# Designing a minibinder for the thioesterase FadM

The target is the long-chain acyl-CoA thioesterase FadM from Candidatus Cloacimonadota.

Target sequence: MIFEFRKRIYGYECDVYGHLNNANYLQILECARSEAMLEMDMSITRMRERNLQIFIRSFSLDYRKAIDLEEVIIVRSWYDKLTRVKGHWIQEILNSRQELCFRAEMIVVFASEGRSQRLPQDVYELFLSYKEPASDADPER

Starting binder: GKITIEFDIETLYKAGYLSMLIYKLEALLKALRDNGGGDPEERERLERELREAEREYNEAKMELQRMAEEQVRQYEEEERQQ

Predicted starting complex, target first:
């Protein structure tokens, strides 16, 4: 499943030239991931009840086109790799003309109480049901 | 241009531990209030532990945020020079 999050860019998010500030992309991405988790019925409350935490170990960020003040953007979010201990998230930002402005690839890790955790079977199966096929079609990795 | 940002794993796990501790302390305090309030000294001790855990959690979160922002800022400066 590809999750979509629509947002208008406002002045407090921009630099003096009216472009979305590069650091603020990360905050917008976080909002999109939070909405995706809610759509999967995995609220922060439910995650806490399951002693489940998800952390981003690393980002790979690719700034392709500036995003302008008052632009309405679409953040597309999905994961194409999932194990019981980590996942590979992809987030892309499209402008109102459907142009790819930004791409992020993320390694996320699963944890509980400050330690690495294997996903419980039911949570793993839930997350697996929303997974996209690997975009580069690499069945060995 | 392209940049990779990595977070310190020990700081991530510390933030995760503190986040769960806060949740448990809040649930315990709610249970005490819902069941007649409990011992006032125990409530005060738990409230102090909650405030300390919240302070430590916010410090860990701010450190992670500063790591990401500094790496993006350095990227912007390098792009301007190159």
């Amino acid at each position: 499943m590809i999750f979509e999050f629509r947002k208008r860019i406002y002045g407090y998010e921009c630099d003096v030239y009216g472009h979305l500030n590069n650091a603020n992309y990360l905050q917008i991405l976080e909002c999109a991931r939070s909405e995706a988790m809610l759509e999967m019925d995995m609220s922060i409350t439910r995650m806490r009840e399951r002693n489940l935490q998800i952390f981003i170990r690393s980002f790979s960020l690719d700034y392709r086109k500036a995003i302008d003040l008052e632009e309405v953007i679409i953040v597309r979010s999905w994961y194409d790799k999932l194990t019981r201990v980590k996942g590979h998230w992809i987030q892309e930002i499209l402008n109102s003309r459907q142009e790819l402005c930004f791409r992020a690839e993320m390694i996320v890790v699963f944890a509980s109480e400050g330690r690495s955790q294997r996903l419980p079977q039911d949570v793993y199966e839930l997350f697996l049901s929303y997974k996209e096929p690997a975009s580069d079609a690499d069945p060995e990795r | 241009g392209k940049i990779t940002i990595e977070f310190d794993i020990e700081t991530l796990y510390k933030a995760g531990y503190l986040s769960m501790l806060i949740y448990k302390l809040e649930a315990l305090l709610k249970a005490l209030r819902d069941n007649g309030g409990g011992d006032p000294e125990e409530r005060e001790r738990l409230e102090r532990e909650l405030r300390e855990a919240e302070r430590e959690y916010n410090e860990a979160k701010m450190e992670l945020q500063r790591m990401a922002e500094e790496q993006v800022r350095q990227y912007e400066e390098e792009e301007r020079q190159q």

All structures and effects described here are predictions from a model, and none has been checked by experiment.

## Round 1

What happens with arginine in place of Gln65 and valine in place of Ala68, both in the binder's second helix? The pair is computed to be unfavorable. The original residues only graze the target's Gln27 and Leu26, respectively. Larger side chains may crowd that surface, but the variant cannot be placed reliably. The starting binder remains the working design.

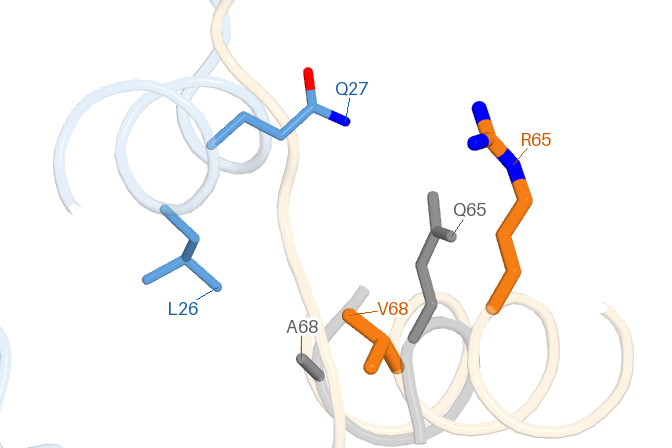
Arginine in place of Gln65 and valine in place of Ala68, laid onto the earlier pose near target Leu26 and Gln27, with old side chains gray, new ones orange and target residues blue. Each close-up shows one of several predicted models, with close polar atoms joined by dashes; a bond that most other predictions lack is treated as absent in the text.

## Round 2

How does the binder fare with leucine in place of Ile3, in its strand, and methionine in place of Leu12, in its first helix? It ranks about the same, and neither mutation is kept. Leucine preserves the backbone hydrogen bond to target Leu61 and the packing against Leu61 and Tyr63. Methionine adds target Ile56 to its neighbors Phe55 and Arg57, but other contacts with Arg57 and Ser58 disappear, perhaps cancelling the benefit.

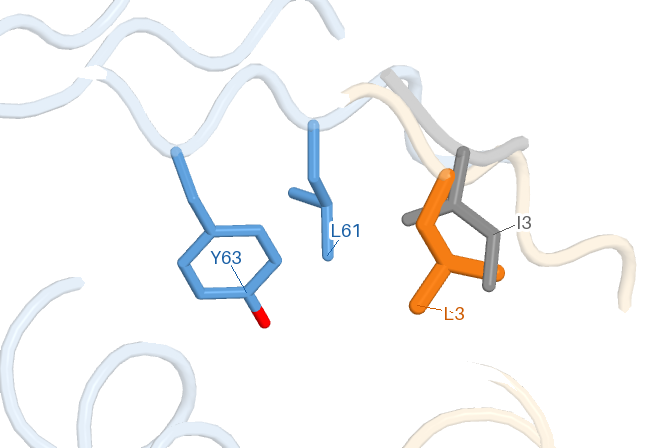
Leucine in place of Ile3, beside target Leu61 and Tyr63.

## Round 3

What about tryptophan in place of Asp8, in the loop after the binder's strand? This is a predicted loss and is dropped. Aspartate makes only glancing contact with target Arg57, and the variant has no dependable placement. Trading a small, complementary charge for a bulky ring may suit this loop poorly.

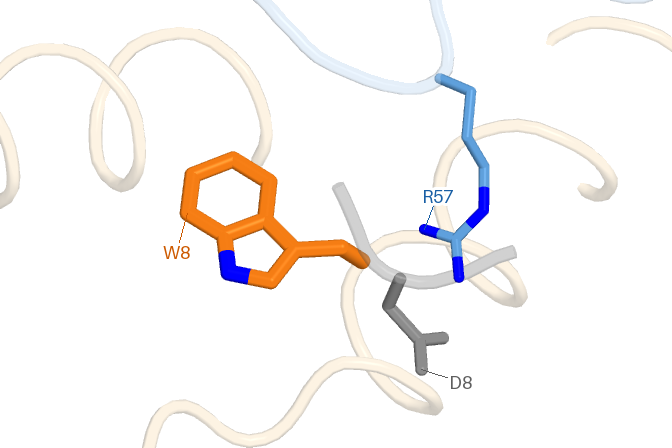
Tryptophan in place of Asp8, laid onto the earlier pose near target Arg57.

## Round 4

Does lysine in place of Gly1, at the binder's tip, matter? Predicted affinity is essentially unchanged, so glycine stays. Both residues hydrogen-bond to target Tyr63 backbone to backbone, which requires no particular side chain. Elsewhere, binder Ser19 gains a hydrogen bond to target Gln53, while binder Ile3 loses its packing against target Leu61.

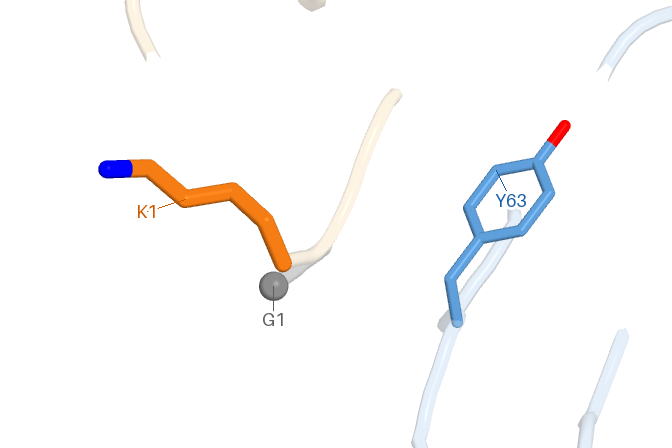
Lysine in place of Gly1, beside target Tyr63.

## Round 5

What follows from glutamate in place of Ile9 and glutamine in place of Glu76, one in each binder helix? The variant ranks lower and is set aside. In the working design, Ile9 rests against target Arg57, and Glu76 hydrogen-bonds to target Asn22. Glutamate might seem a natural partner for arginine, but the variant's position is too uncertain to show any such pairing.

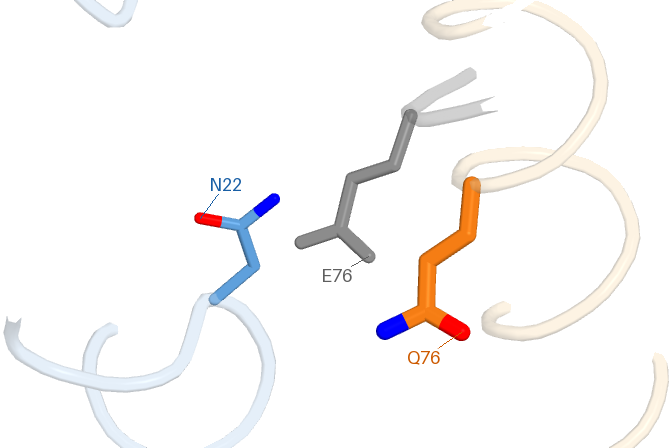
Glutamine in place of Glu76, near target Asn22.

## Round 6

How does the binder respond to threonine in place of Lys2, tryptophan in place of Ile3, threonine in place of Met20 and valine in place of Tyr75? Predicted affinity decreases, and all are discarded. Lys2 is peripheral, but Ile3 and Tyr75 both lean on target Tyr63, and Met20 lies against target Asn51 and Glu113. Reshaping these side chains may spoil the fit, though no trustworthy pose emerges to confirm it.

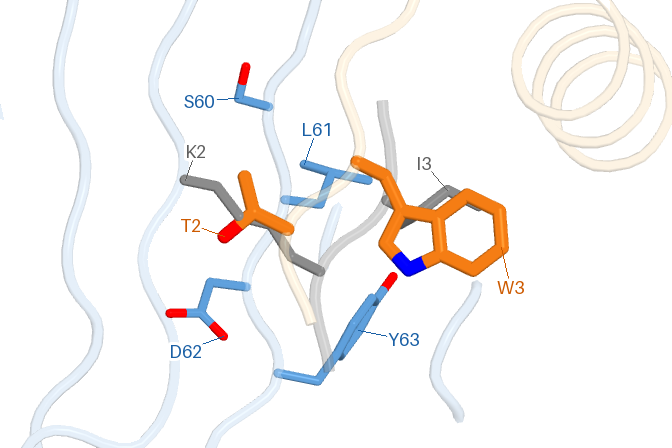
Tryptophan in place of Ile3 and threonine in place of Lys2, near target Ser60, Leu61, Asp62 and Tyr63.

## Round 7

What does glutamine in place of Ala15 do in the binder's first helix? It gives a poorer predicted binder, so alanine stays. Alanine has no consistent target partner, and the variant's placement is unresolved, so the contacts offer no explanation.

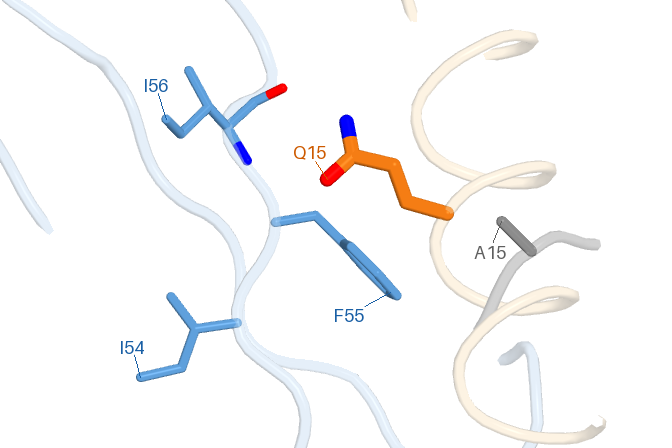
Glutamine in place of Ala15, laid onto the earlier pose near target Ile54, Phe55 and Ile56.

## Round 8

What comes of phenylalanine in place of Tyr23 in the binder's first helix, with leucine in place of Glu69, isoleucine in place of Val72 and glutamine in place of Glu76 in its second? The set is a predicted gain and becomes the working design.

Phenylalanine keeps tyrosine's contact with target Arg48. Leucine settles against target Ala23, which glutamate only brushed. Isoleucine touches target Asn22, as valine did, and also reaches Ala23, Leu26 and Leu61. Glutamine gives up the hydrogen bond to Asn22, while binder Phe7 gains contact with target Ile56. Better coverage of nonpolar surface plausibly outweighs the lost bond, although no single mutation can take the credit.

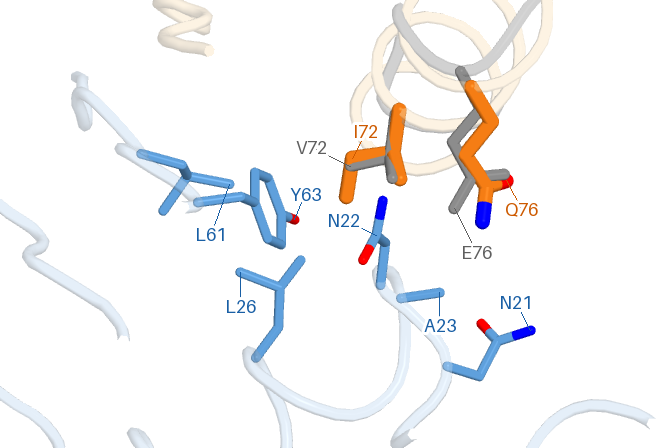
Isoleucine in place of Val72 and glutamine in place of Glu76, among target Asn21, Asn22, Ala23, Leu26, Leu61 and Tyr63.

## Round 9

What is the effect of valine in place of Glu6, in the binder's strand, and proline in place of Leu12, in its first helix? The result is a large predicted loss, and neither is kept. In the working design, Glu6 forms a salt bridge with target Arg57, and Leu12 lies against the same arginine. Valine cannot form that bridge, and proline tends to disrupt helices. Either could explain why the variant finds no convincing position.

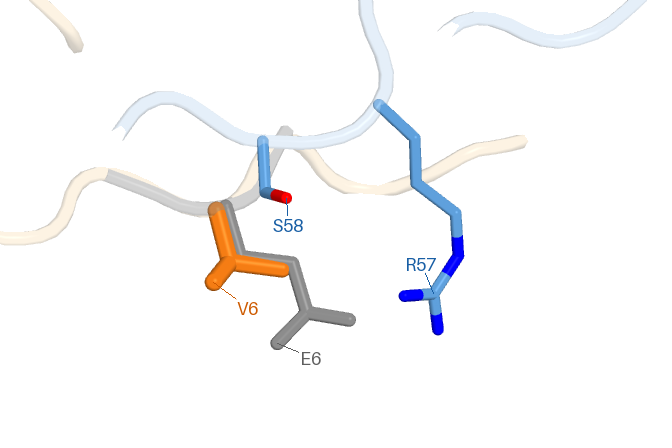
Valine in place of Glu6, near target Arg57 and Ser58.

## Round 10

How does the binder's first helix take to glutamine in place of Ala15 together with tryptophan in place of Ser19? Predicted affinity increases greatly, and both join the working design.

Serine only skimmed target Gln53. Tryptophan spreads across Met47, Gln53, Ile54 and Phe55 and hydrogen-bonds to the backbone of Ile54. Glutamine, where alanine had no steady partner, lies against target Phe55 and hydrogen-bonds to the backbone of Ile56. Both seem suited to a strand that offers nonpolar side chains alongside available backbone groups.

The binder also shifts. Its Ile22 meets target Ile44, and its Phe23 meets target Met47 and Gln53, while Gly1 loses its bond to target Tyr63, and Glu6 and Ile9 let go of target Arg57. Glutamine alone ranked lower in round 7, so its value may depend on the tryptophan or on the mutations from round 8.

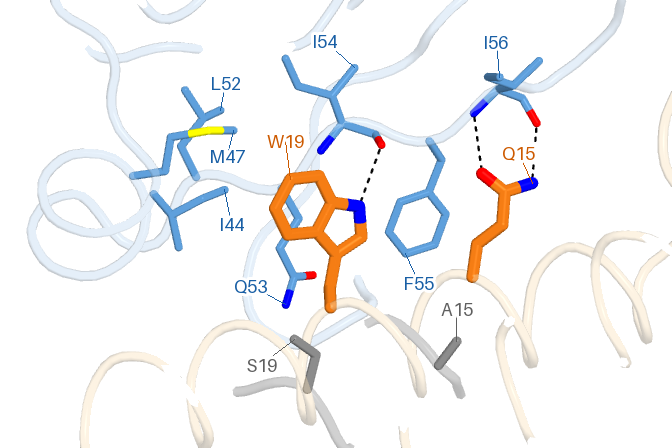
Tryptophan in place of Ser19 and glutamine in place of Ala15, with target Ile44, Met47 and Leu52 through Ile56.

## Round 11

What happens to the binder with methionine in place of Ile3, histidine in place of Glu6, arginine in place of Lys61 and serine in place of Ile72? It ranks far lower and is not pursued. Ile3 and Glu6 lie along the target's strand, Lys61 forms a salt bridge with target Glu30, and Ile72 covers target Phe59 and Leu61. Serine would leave that nonpolar patch poorly covered, but without a credible pose this is only one possible cause.

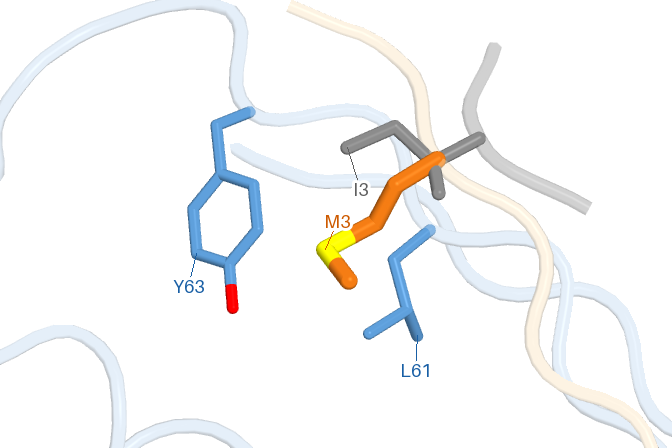
Methionine in place of Ile3, near target Leu61 and Tyr63.

## Round 12

How does the binder do with tyrosine in place of both Ile5 and Glu6, tryptophan in place of Ala27 and glutamate in place of Gln65? The combination is computed to be unfavorable and is dropped. The aromatic residues keep the existing contacts with target Phe59, Ser58 and Arg48, respectively, without finding new partners. Glutamate loses glutamine's hydrogen bond to the backbone of target Ala23, probably because its charged side chain cannot donate one.

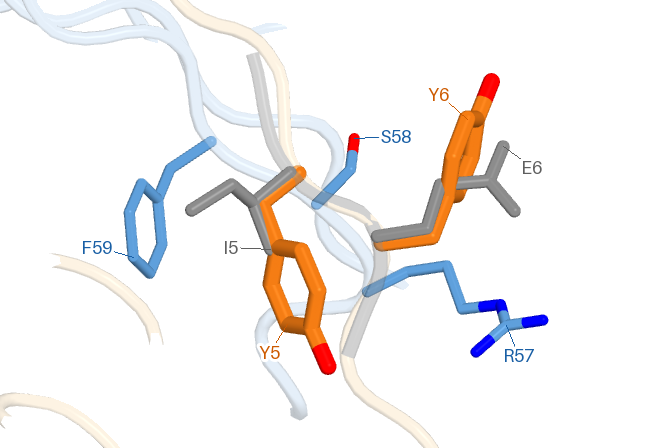
Tyrosine in place of both Ile5 and Glu6, beside target Arg57, Ser58 and Phe59.

## Round 13

What about methionine in place of Lys61 and threonine in place of Ile72, in the binder's second helix? This is a poorer predicted binder, so the working design stands. Methionine gives up the salt bridge to target Glu30. The smaller, more polar threonine loses target Phe59 and hardly reaches Leu61, and binder Ala27 parts from target Arg48. Each mutation appears to remove chemistry that matched its partner.

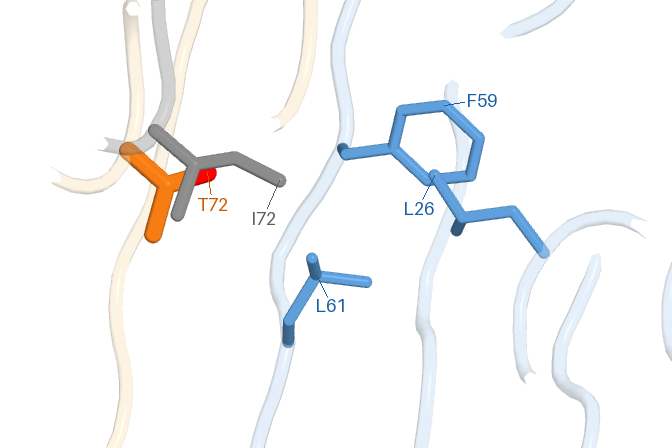
Threonine in place of Ile72, near target Leu26, Phe59 and Leu61.

## Round 14

Does arginine in place of Lys2, just before the binder's strand, make a difference? The ranking hardly moves, and lysine is retained. Both positive side chains form a salt bridge with target Glu105, and arginine's added contact with target Ser60 seems to count for little.

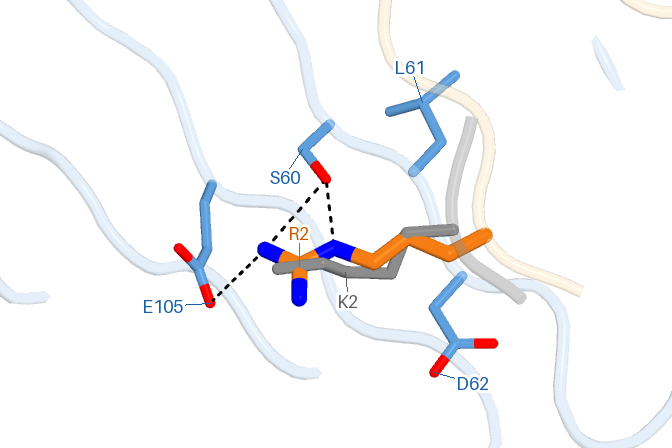
Arginine in place of Lys2, with target Ser60, Leu61, Asp62 and Glu105.

## Round 15

Where does the binder stand with proline in place of Lys2, methionine in place of Phe7, arginine in place of Gln15 and leucine in place of Ile22? Predicted affinity decreases sharply, and none is carried forward. The mutations put at risk Lys2's bridge to target Glu105, Phe7's packing against target Ile56 and Phe59, Gln15's bond to target Ile56 and Ile22's contact with target Ile44. The variant cannot be positioned with confidence, so their shares of the loss are unknown.

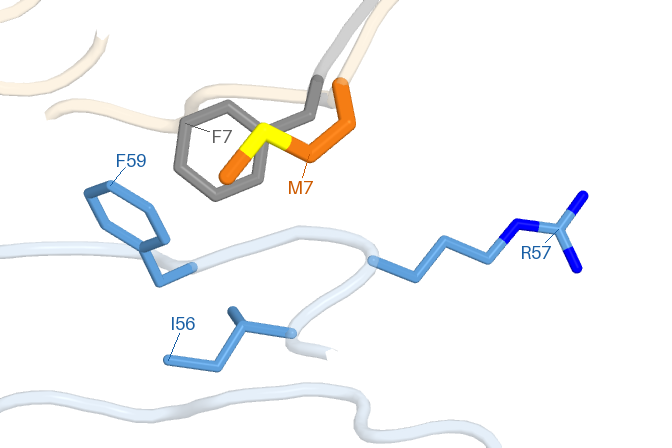
Methionine in place of Phe7, near target Ile56, Arg57 and Phe59.

## Round 16

What does lysine in place of Glu26 do in the binder's first helix? This single mutation is computed to be highly unfavorable, and glutamate stays. Glutamate rests against target Ile44 and Thr45, hydrogen-bonds to Thr45 and forms a salt bridge with Arg48. Lysine holds no lasting contact, plausibly because the arginine repels it.

The binder moves, gaining contacts with target Arg57, Gly114 and Arg115. However, its Gln15 loses target Phe55 and Ile56, and its Trp19 loses target Met47, which suggests that Glu26 helps hold the whole helix in position.

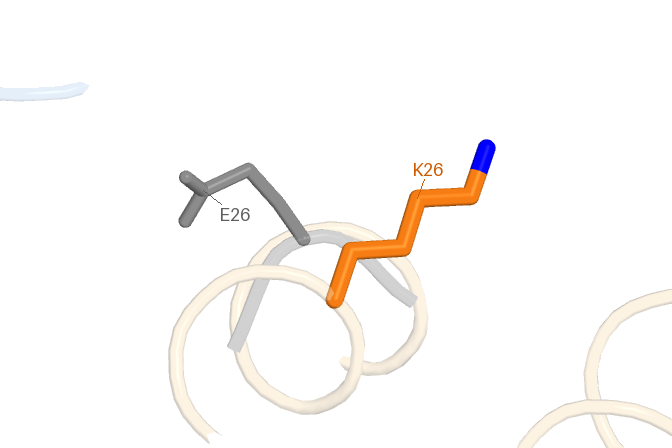
Lysine in place of Glu26, with the old binder laid onto the new pose and no target residue near enough to draw.

## Round 17

How do isoleucine in place of Thr4, in the binder's strand, and methionine in place of Phe23, in its first helix, work out? They bring a predicted loss and are left behind. Position 4 stays at the fringe of target Phe59 and Ser60. Methionine keeps target Met47 and Arg48 but loses Gln53, and binder Ala27 slips off Arg48. A flexible chain may fill this space less well than a flat ring.

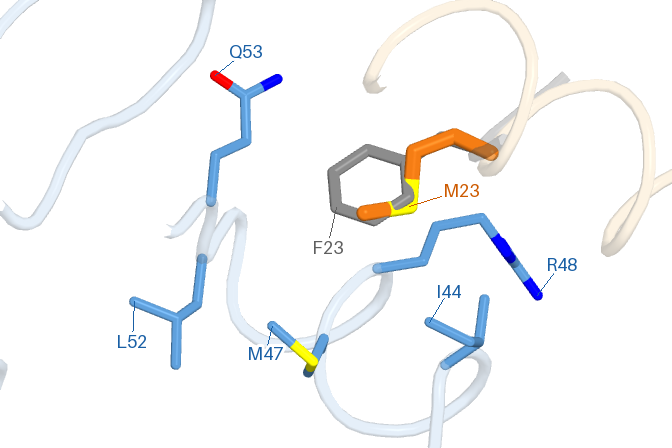
Methionine in place of Phe23, among target Ile44, Met47, Arg48, Leu52 and Gln53.

## Round 18

What results from giving the binder serine in place of Ile3, valine in place of Phe7, isoleucine in place of Trp19 and glutamate in place of Met20? It becomes a much poorer predicted binder, and the working design is unchanged. Met20 has little contact to lose, but the other mutations shrink residues along the target's strand. Isoleucine also lacks the ring NH with which tryptophan can bond to the backbone of target Ile54. These explanations are tentative, since the variant has no well-defined pose.

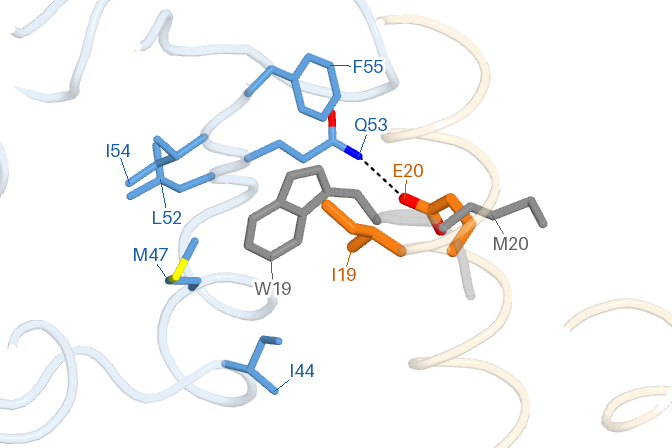
Isoleucine in place of Trp19 and glutamate in place of Met20, near target Ile44, Met47 and Leu52 through Phe55.

## Round 19

What happens with histidine in place of Lys61, in the binder's second helix? The variant ranks higher and becomes the working design. Lysine's salt bridge with target Glu30 gives way to a hydrogen bond and close packing against the same residue. A compact ring that can donate a hydrogen bond may fit here better than a long, flexible chain. Methionine and arginine were tried here only alongside other mutations, so they provide no clean comparison.

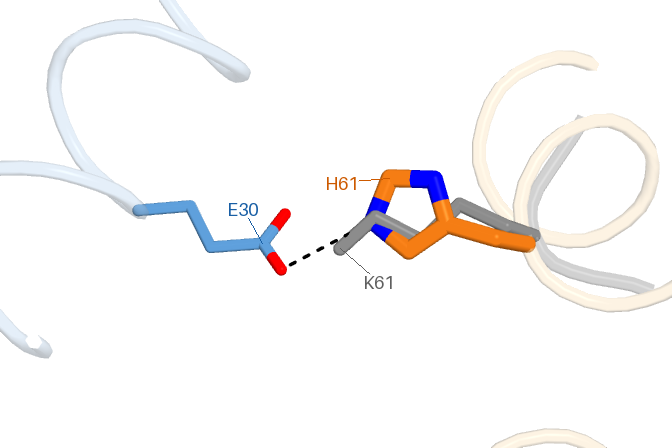
Histidine in place of Lys61, beside target Glu30.

## The resulting design

The best design carries the mutations from rounds 8, 10 and 19. It is a far better predicted binder than the starting sequence, and its interface is modelled with confidence.

Final binder: GKITIEFDIETLYKQGYLWMLIFKLEALLKALRDNGGGDPEERERLERELREAEREYNEAHMELQRMALEQIRQYQEEERQQ

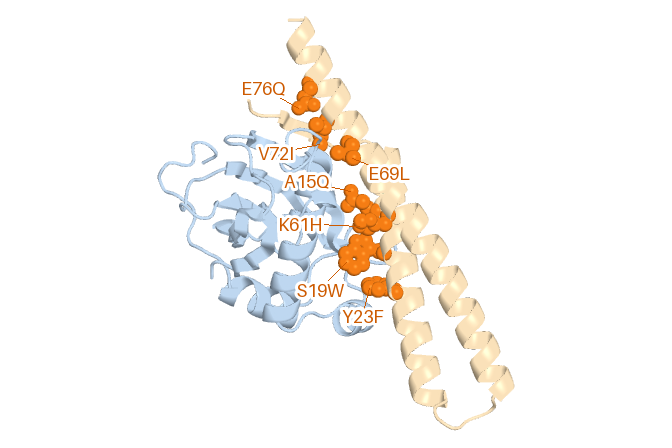
The whole final complex, with the target pale blue, the binder pale orange and side chains that differ from the start as orange spheres.

## What the predictions favor against FadM

The predictions favor a binder that pairs with the target's strand. Binder Ile3, Ile5 and Phe7 make backbone hydrogen bonds to target Leu61, Phe59 and Arg57, respectively, while the Phe7 ring covers Ile56 and Phe59.

In the binder's first helix, they favor side chains that combine packing with hydrogen bonding: Gln15 and Trp19 together, reaching the backbone of target Ile56 and Ile54. Nonpolar Ile22 and aromatic Phe23 meet the target helix bearing Ile44, Met47 and Arg48, and a negative charge at binder position 26 complements target Thr45 and Arg48.

In the second helix, they favor histidine at position 61 facing target Glu30, glutamine at 65 near target Gln27, and nonpolar Leu69 and Ile72 against target Ala23 and Leu61.

The clearest thing to avoid is a positive charge at binder position 26. Tryptophan at 8 is also disfavored. Evidence from combined mutations argues, less directly, against proline in the first helix, small polar residues at 72, smaller replacements for Phe7 or Trp19, and added bulk that finds no new partner.